User: The surface this nanobody covers, on a Bacteroidota esterase, is formed by the C-terminal helix and the end of a neighbouring helix with its loop.

Target: MLLCALLSGLFFYHKGAQRKSQRHSKEINLDMSFTAKYTVGIGDINYGGHLGNDKALIIFHDARIQFLNNFGLTELNIGESKGIIMVDAQIKYLGQVSLHDELEVDINIEVENTKKFVVNYLVKNAKTHKDVISGTTGMLCFDYTDQKVKQLPETFVNLFE

Starting binder: QVQLVESGGGLVQPGGSLRLSCAASGSFYRVLGSGWYRQAPGKQRELVAHIRWNGKIKYADSVKGRFTISRDNAKNTVYLQMNSLKPEDTAVYYCNEIYRDLDPGIPPGDGLGDSWGQGTQVTVSS

Predicted complex (target, then binder):
């Protein structure tokens, strides 16, 4: 999926079946325009055949890097040579994840204050369109050279606030 | 690199209208956001309006309802329609674009760029 440098690239997240408690096409808007891909490998599956509890954070991390790279950014530089660190996470396990599943991770960002933003993740099975994981990571703007929390770059705020 | 050229500024009476244009040129980039800023003498540059990659638009409170930002992607041009102009709108207006630099020689962490025009004067005076 092309990122919306193509302003005509409005994409509504859609499930084949109606999601019961939360889903309205209106609430899936322009801010859900980036989708990362992830293929479930053997390293993601625990001995009991289930996705390992820690692997949701790896899926989120991989998707976050894809998202940042699409904007010309890295976790070490989101502008002005300032990086980010993760300071919290929330994870909900919504459905089954099996070996070799093709996952789509929808990402949006919410700027929370002058120094922090939240990344929202919605992970779906690409074939069934079912939601399998959702969650957030809290990210602080962080200058690795002096080990201090900093204000988010103005260009970053303009892109994502 | 992206180069920006503003036009459409000038002298106008209070209550009048102007349309600013900002034409972008260059190669190997993708626009992520476009905006207008202004700076009056002795004041800091301030945001007037911004339109970003997902179409979301933001206006300064002082211009909301009077100014409209729009973008013609085919012409690589962003516009600012300014209606009901007031003496307080007198300033140099600057165009800004935030872009993804697609030059194959650019490292991933250096791929976000921004460019500014040279500015166009808007004077609202009786």
């Amino acid at each position: 999926m092309l990122l919306c440098a193509l302003l005509s690239g409005l994409f509504f997240y859609h499930k084949g079946a109606q999601r019961k408690s939360q889903r309205h096409s209106k609430e899936i808007n322009l801010d859900m325009s980036f989708t990362a891909k992830y293929t479930v490998g053997i390293g993601d599956i625990n001995y009991g055949g289930h996705l390992g509890n820690d692997k949701a954070l790896i899926i989120f991390h991989d998707a976050r890097i894809q998202f940042l790279n699409n904007f010309g950014l890295t976790e070490l530089n989101i502008g002005e040579s300032k990086g980010i660190i993760m300071v919290d996470a929330q994870i909900k396990y919504l459905g089954q994840v099996s070996l070799h599943d093709e996952l789509e991770v929808d990402i949006n960002i919410e700027v929370e204050n002058t120094k922090k933003f939240v990344v929202n993740y919605l992970v779906k099975n690409a074939k069934t369109h079912k939601d399998v994981i959702s969650g957030t990571t809290g990210m602080l703007c962080f200058d690795y050279t002096d080990q201090k929390v900093k204000q988010l770059p103005e260009t970053f705020v303009n892109l994502f606030e | 690199q992206v180069q920006l050229v503003e036009s459409g500024g000038g002298l106008v009476q209070p209550g009048g209208s102007l349309r600013l244009s900002c034409a972008a040129s260059g190669s190997f980039y993708r626009v992520l956001g476009s905006g207008w800023y202004r700076q009056a003498p002795g004041k800091q540059r301030e945001l007037v309006a911004h339109i970003r990659w997902n179409g979301k638009i933001k206006y300064a409170d002082s211009v909301k309802g009077r100014f409209t930002i729009s973008r013609d992607n085919a012409k690589n041009t962003v516009y600012l329609q300014m209606n009901s102009l007031k003496p307080e709108d007198t300033a140099v207006y600057y165009c800004n674009e935030i872009y993804r630099d697609l030059d194959p020689g650019i490292p991933p962490g250096d791929g976000l760029g921004d460019s500014w025009g040279q500015g166009t004067q808007v004077t609202v005076s009786s």

Expert: Every binding verdict here rests on predicted structures, so poses and outcomes are computed, not measured. Numbering is sequential along each chain, not an antibody scheme. All mutations are in the binder, each made on the baseline, the best design so far.

User: Lys56 grazes target Glu161, and Ile98 rests on target Thr155 and Leu159. Is my colleague right that Lys56 to Val with Ile98 to Val binds more poorly?

Expert: Yes, far more poorly in prediction, so the baseline stays. No reliable pose emerges. Valine may underfill the space at 98, but neither mutation is isolated.

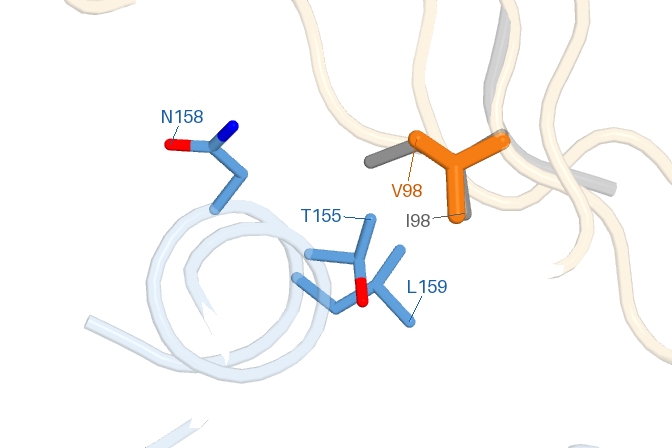
Ile98 to Val on the earlier pose, old side chain gray and new orange, with target Thr155, Asn158 and Leu159 blue. The close-ups each come from a single predicted structure, whose polar contacts are dashed; some don't hold up in repeat predictions, and the text doesn't count them.

User: In CDR3, Arg100 hydrogen-bonds to target Asn69's backbone and lies against target Asn70, Phe71 and Gly72; Asp114 grazes target Thr155. Will Arg100 to Val with Asp114 to Gln engage more strongly?

Expert: Yes, more strongly as modelled, and this becomes the baseline. The pose shifts, Val100 keeps target Phe71 and Gly72, and Gln114 stays peripheral. A compact hydrophobic residue plausibly suits the phenyl ring, though either mutation could contribute.

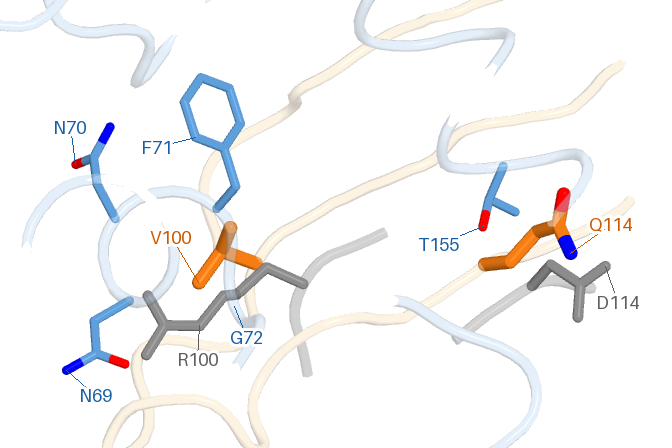
Arg100 to Val and Asp114 to Gln, with target Phe71, Gly72 and Thr155.

User: Arg30 in CDR1 hydrogen-bonds to target Asn70, and Val100 meets target Phe71 and Gly72. Would Arg30 to Glu with Val100 to Ile be stronger or weaker?

Expert: Weaker, by prediction. Glu30 has no lasting contact, and Ile100 keeps only target Phe71. Glutamate cannot donate arginine's hydrogen bonds, which may contribute.

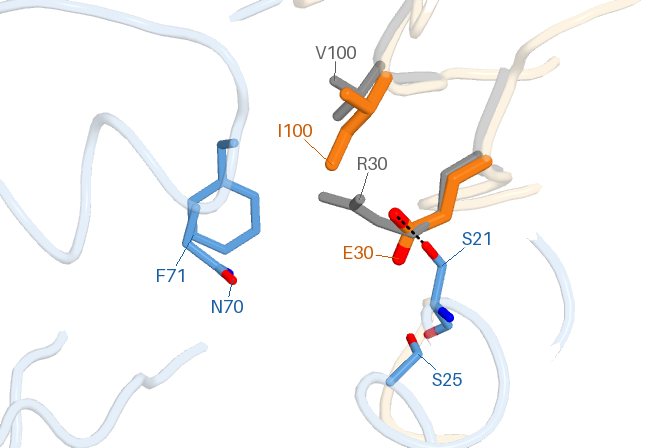
Arg30 to Glu and Val100 to Ile, with target Asn70 and Phe71.

User: Asp110 and Gly111 graze target Gly72; Leu112 bonds to it, backbone to backbone, and touches target Leu73. Do Asp110 to Glu, Gly111 to Arg and Leu112 to Gly weaken binding, as my colleague thinks?

Expert: No, predicted binding is stronger, and all three carry forward. Gly112 keeps the backbone bond, while binder Tyr37 and Lys58 gain hydrogen bonds to target Glu154 and Asn158, respectively. The benefit may come from the shifted pose.

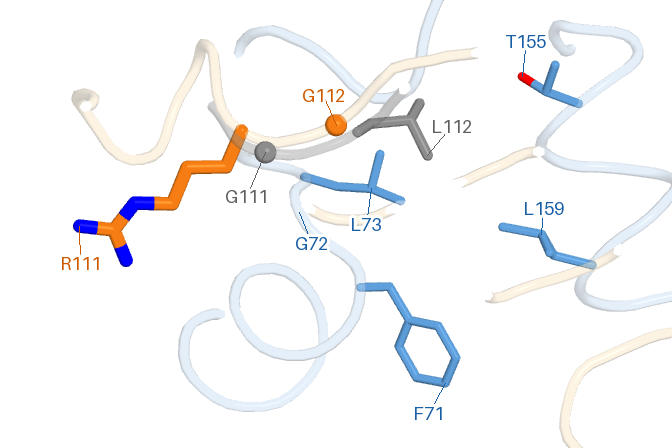
Leu112 to Gly and Gly111 to Arg, with target Gly72 and Leu73.

User: Arg30 now touches target Phe11 besides Asn70; Val31 and Gly33 graze target Leu10 and Leu159. Will Arg30 to Lys, Val31 to Thr and Gly33 to Ser strengthen binding?

Expert: No, the computed binding is far weaker. Lys30 keeps only the bond to target Asn70's backbone, and binder Tyr37 and Arg52 lose hydrogen bonds, suggesting that the altered CDR1 unsettles the wider interface.

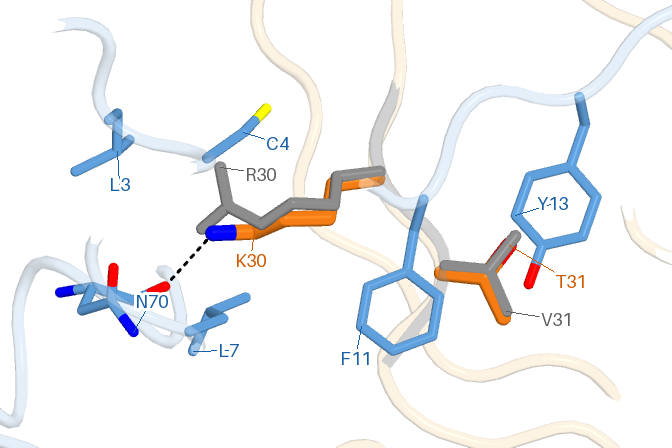
Arg30 to Lys and Val31 to Thr, with target Phe11 and Asn70.

User: Arg30 holds target Asn70, Asn54 grazes target Met32, and Lys56 bonds to target Glu161's backbone. Would you call Arg30 to Met, Asn54 to Tyr and Lys56 to Asn stronger or weaker?

Expert: Far weaker in the model, with no dependable pose. Removing hydrogen-bonding cations from both CDR1 and CDR2 may be responsible.

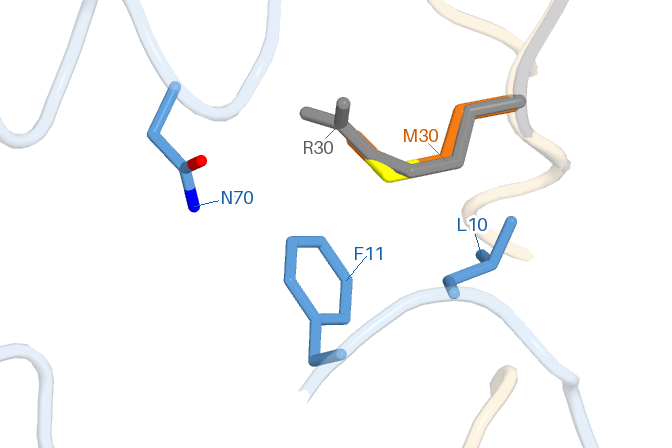
Arg30 to Met on the earlier pose, with target Phe11 and Asn70.

User: Ile51 has no lasting contact, and Arg111 skims target Gly72. My colleague expects poorer binding from Ile51 to His with Arg111 to Tyr. Do you agree?

Expert: Yes, far poorer in prediction. No reliable pose results, and the old contacts don't explain why. Position 51 usually faces a nanobody's core, which histidine might disturb.

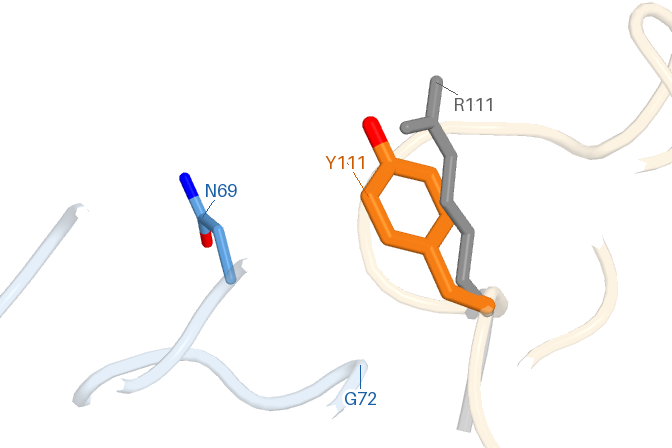
Arg111 to Tyr on the earlier pose, with target Asn69 and Gly72.

User: Arg30 holds target Asn70, Gly55 has no steady partner, and Pro108 skims the target's Gly72 loop. Will Arg30 to Lys, Gly55 to Asp and Pro108 to Ala engage more strongly?

Expert: No, about as strongly as modelled, so the baseline stays. Lys30 moves to target Tyr13, and binder Arg45 gains a salt bridge to target Glu154, perhaps offsetting the lost hydrogen bonds.

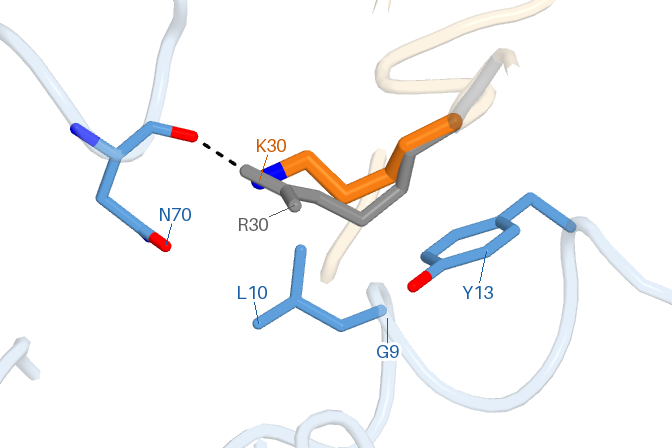
Arg30 to Lys, with target Tyr13 and Asn70.

User: Leu32 sits on target Phe71 and Leu159, His50 on target Asn158, and Arg52 bonds to the target's backbone at Leu159 and Glu161. With Leu32 to His, His50 to Thr and Arg52 to Glu, is the mutant stronger or weaker?

Expert: Far weaker, by prediction, without a trustworthy pose. Glutamate probably suits the acidic C-terminus poorly, as histidine may the hydrophobic patch.

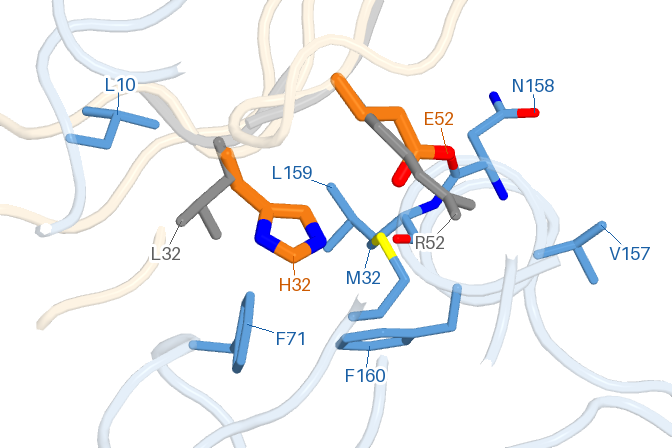
Arg52 to Glu and Leu32 to His on the earlier pose, with target Phe71, Leu159 and Phe160.

User: Ile98 meets target Thr155 and Leu159, Val100 target Phe71 and Gly72, and Ile51 nothing steadily. Is my colleague right that Ile51 to Val, Ile98 to His and Val100 to Trp weaken binding?

Expert: Yes, the predicted loss is large. No pose is dependable; the bulky rings may crowd a surface that accommodates aliphatic side chains.

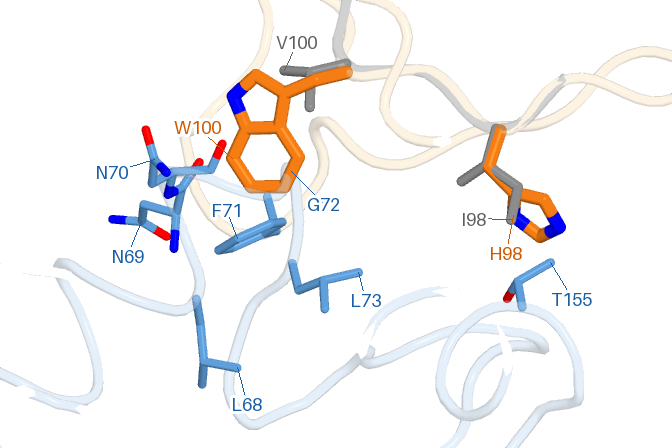
Val100 to Trp and Ile98 to His on the earlier pose, with target Phe71, Gly72 and Thr155.

User: Leu32 rests on target Phe71 and Leu159, and Gly33 grazes the latter. Will Leu32 to Glu with Gly33 to Lys engage more strongly?

Expert: No, less strongly as computed. Glu32 keeps both contacts and Lys33 bonds to target Asn158, but binder Tyr37 loses target Glu154. Placing a charge against hydrophobic residues may cost more than the new bonds return.

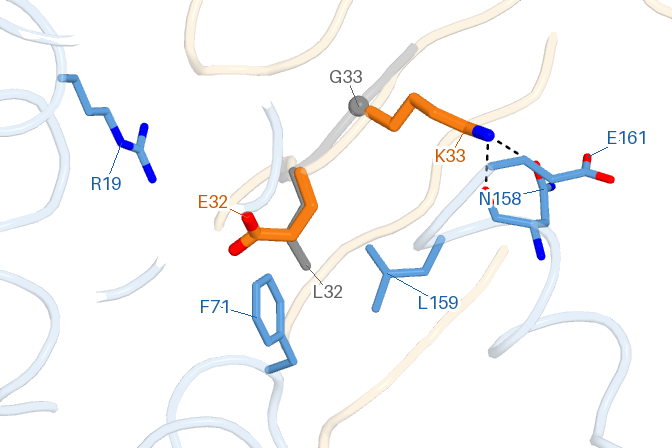
Leu32 to Glu and Gly33 to Lys, with target Phe71, Asn158 and Leu159.

User: Phe28 and Tyr99 lack steady contacts, and Gly112 bonds to target Gly72. Would Phe28 to Asn, Tyr99 to Asp and Gly112 to Leu be stronger or weaker?

Expert: Neither; predicted binding is comparable, and the baseline stays. Leu112 trades the backbone bond for contact with target Leu73, and binder Arg45 pairs with target Glu154. Gains and losses may cancel.

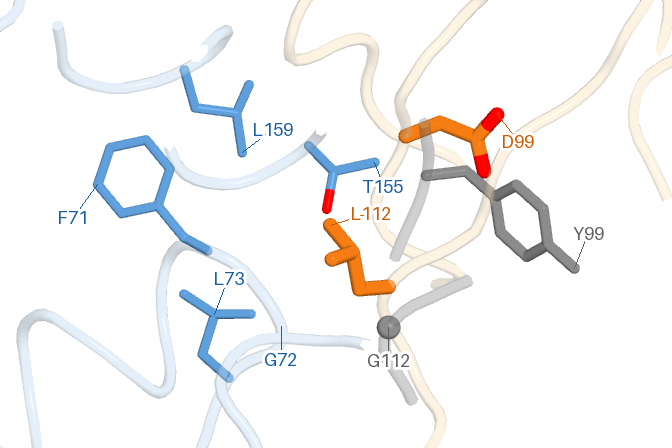
Gly112 to Leu and Tyr99 to Asp, with target Gly72 and Leu73.

User: Arg30 bonds to target Asn70, Gly112 to target Gly72, and Ile51 has no partner. Do Arg30 to Phe, Ile51 to Leu and Gly112 to Leu weaken binding, as my colleague thinks?

Expert: Yes, in the model. Phe30 lies against target Phe11, Phe12 and Tyr13, and Leu112 keeps the backbone bond. Hydrogen bonds to target Asn70, Glu154 and Asn158 are lost, which the added packing apparently cannot repay.

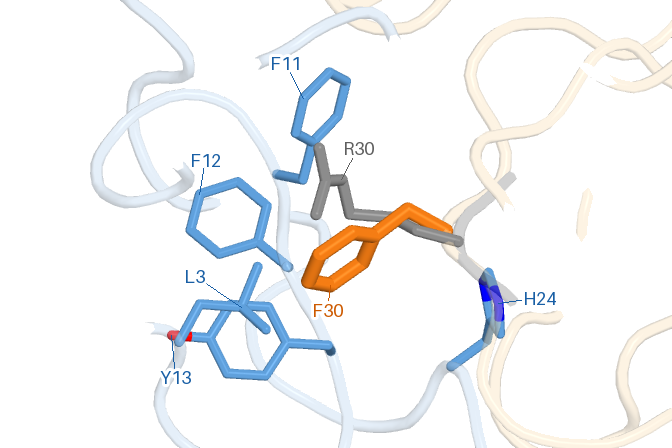
Arg30 to Phe, with target Phe11, Phe12 and Tyr13.

User: Trp53 in CDR2 covers target Met32, Phe71 and Leu159, bonding to the last one's backbone; Arg30 holds target Asn70. Will Arg30 to Lys with Trp53 to Tyr engage more strongly?

Expert: No, less strongly, by prediction. Tyr53 has no lasting contact, and Lys30 only grazes target Asn70. Since another mutant tolerates Lys30, losing the broad indole ring is the likelier cause.

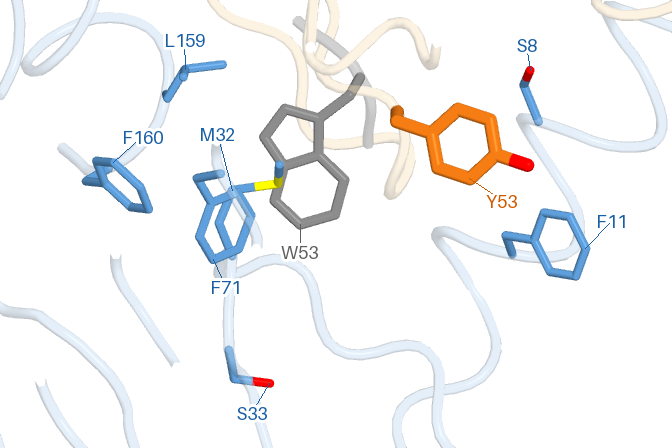
Trp53 to Tyr, with target Met32, Phe71 and Leu159.

User: Ile51 and Gly55 lack steady contacts, while Ile98 meets target Thr155 and Leu159. Would Ile51 to Val, Gly55 to Leu and Ile98 to Lys be stronger or weaker?

Expert: Far weaker as modelled, with no reliable pose. Every mutant replacing Ile98 fares this way, suggesting a close hydrophobic fit, though none changes it alone.

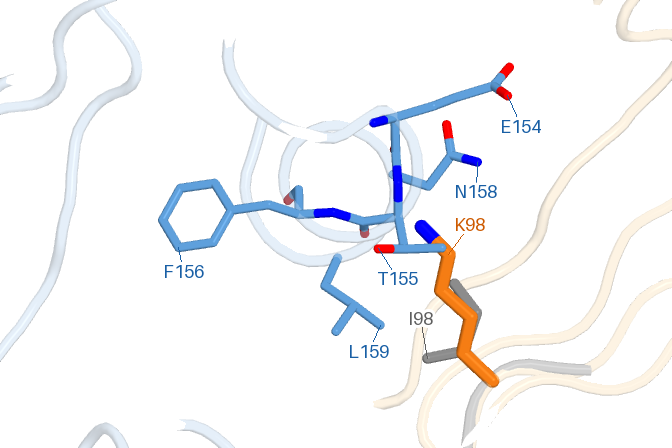
Ile98 to Lys on the earlier pose, with target Thr155 and Leu159.

User: Phe28 has no steady partner, and Leu32 rests on target Phe71 and Leu159. Is my colleague right that Phe28 to Asn with Leu32 to Pro binds more poorly?

Expert: No, it is predicted to bind more strongly and becomes the baseline. In a different pose, Pro32 keeps both contacts and adds target Met32, while Asn28 grazes target Glu27. Proline may stiffen CDR1 in a useful shape, though Asn28 could contribute.

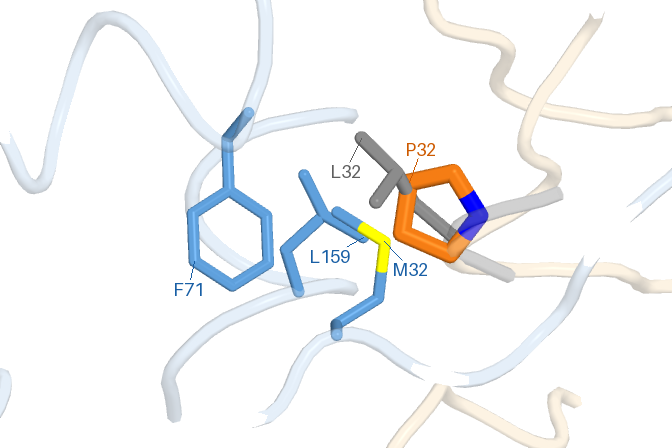
Leu32 to Pro, with target Met32, Phe71 and Leu159.

User: Tyr29 now pairs backbones with target Asn29, and Pro32 covers target Met32, Phe71 and Leu159. Will Tyr29 to Lys with Pro32 to Val engage more strongly?

Expert: No, far less strongly in prediction. Lys29 loses the pairing, Val32 loses target Met32, and binder Val31 leaves target Ile28. Lysine could make the same backbone bond, so a changed loop shape is a plausible cause.

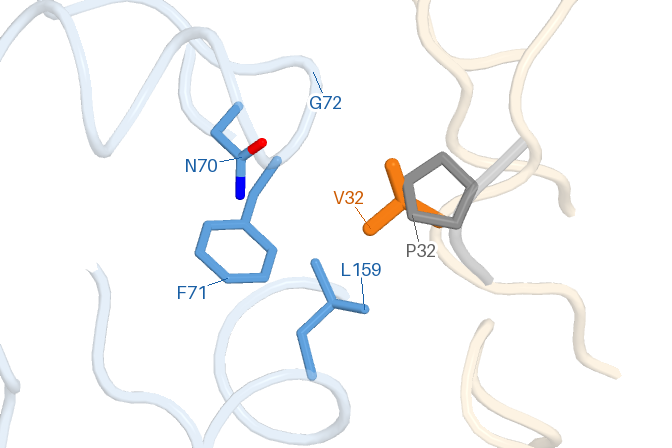
Pro32 to Val, with target Phe71 and Leu159.

User: Which design is best overall, and what does this target want?

Expert: The best carries Phe28 to Asn, Leu32 to Pro, Arg100 to Val, Asp110 to Glu, Gly111 to Arg, Leu112 to Gly and Asp114 to Gln. Its interface is confidently modelled, and its predicted binding far exceeds the starting binder's.

Final binder: QVQLVESGGGLVQPGGSLRLSCAASGSNYRVPGSGWYRQAPGKQRELVAHIRWNGKIKYADSVKGRFTISRDNAKNTVYLQMNSLKPEDTAVYYCNEIYVDLDPGIPPGERGGQSWGQGTQVTVSS

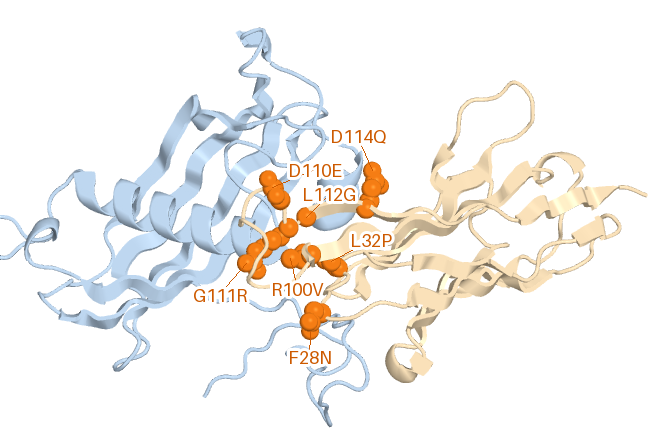
The final complex, target pale blue and binder pale orange, with mutated side chains as orange spheres.

The predictions favor covering the target's hydrophobic patch of Met32, Phe71 and Leu159 with well-fitted nonpolar binder residues: rigid Pro32, broad Trp53, branched Ile98 and compact Val100.

Around it they favor hydrogen-bond donors and positive charges: binder Arg52, Lys56 and Lys58 at the target's C-terminus, Tyr37 and Arg45 at target Glu154, and Arg30 at target Asn70. Backbone bonds complete the interface, from binder Tyr29 and Val31 to target Asn29, and from Gly112 to target Gly72.

They disfavor charge at binder positions 32 and 98, acids at 30 and 52, a smaller ring at 53 and a bulky one at 100. Because every mutant combines mutations, each single-position preference remains an inference.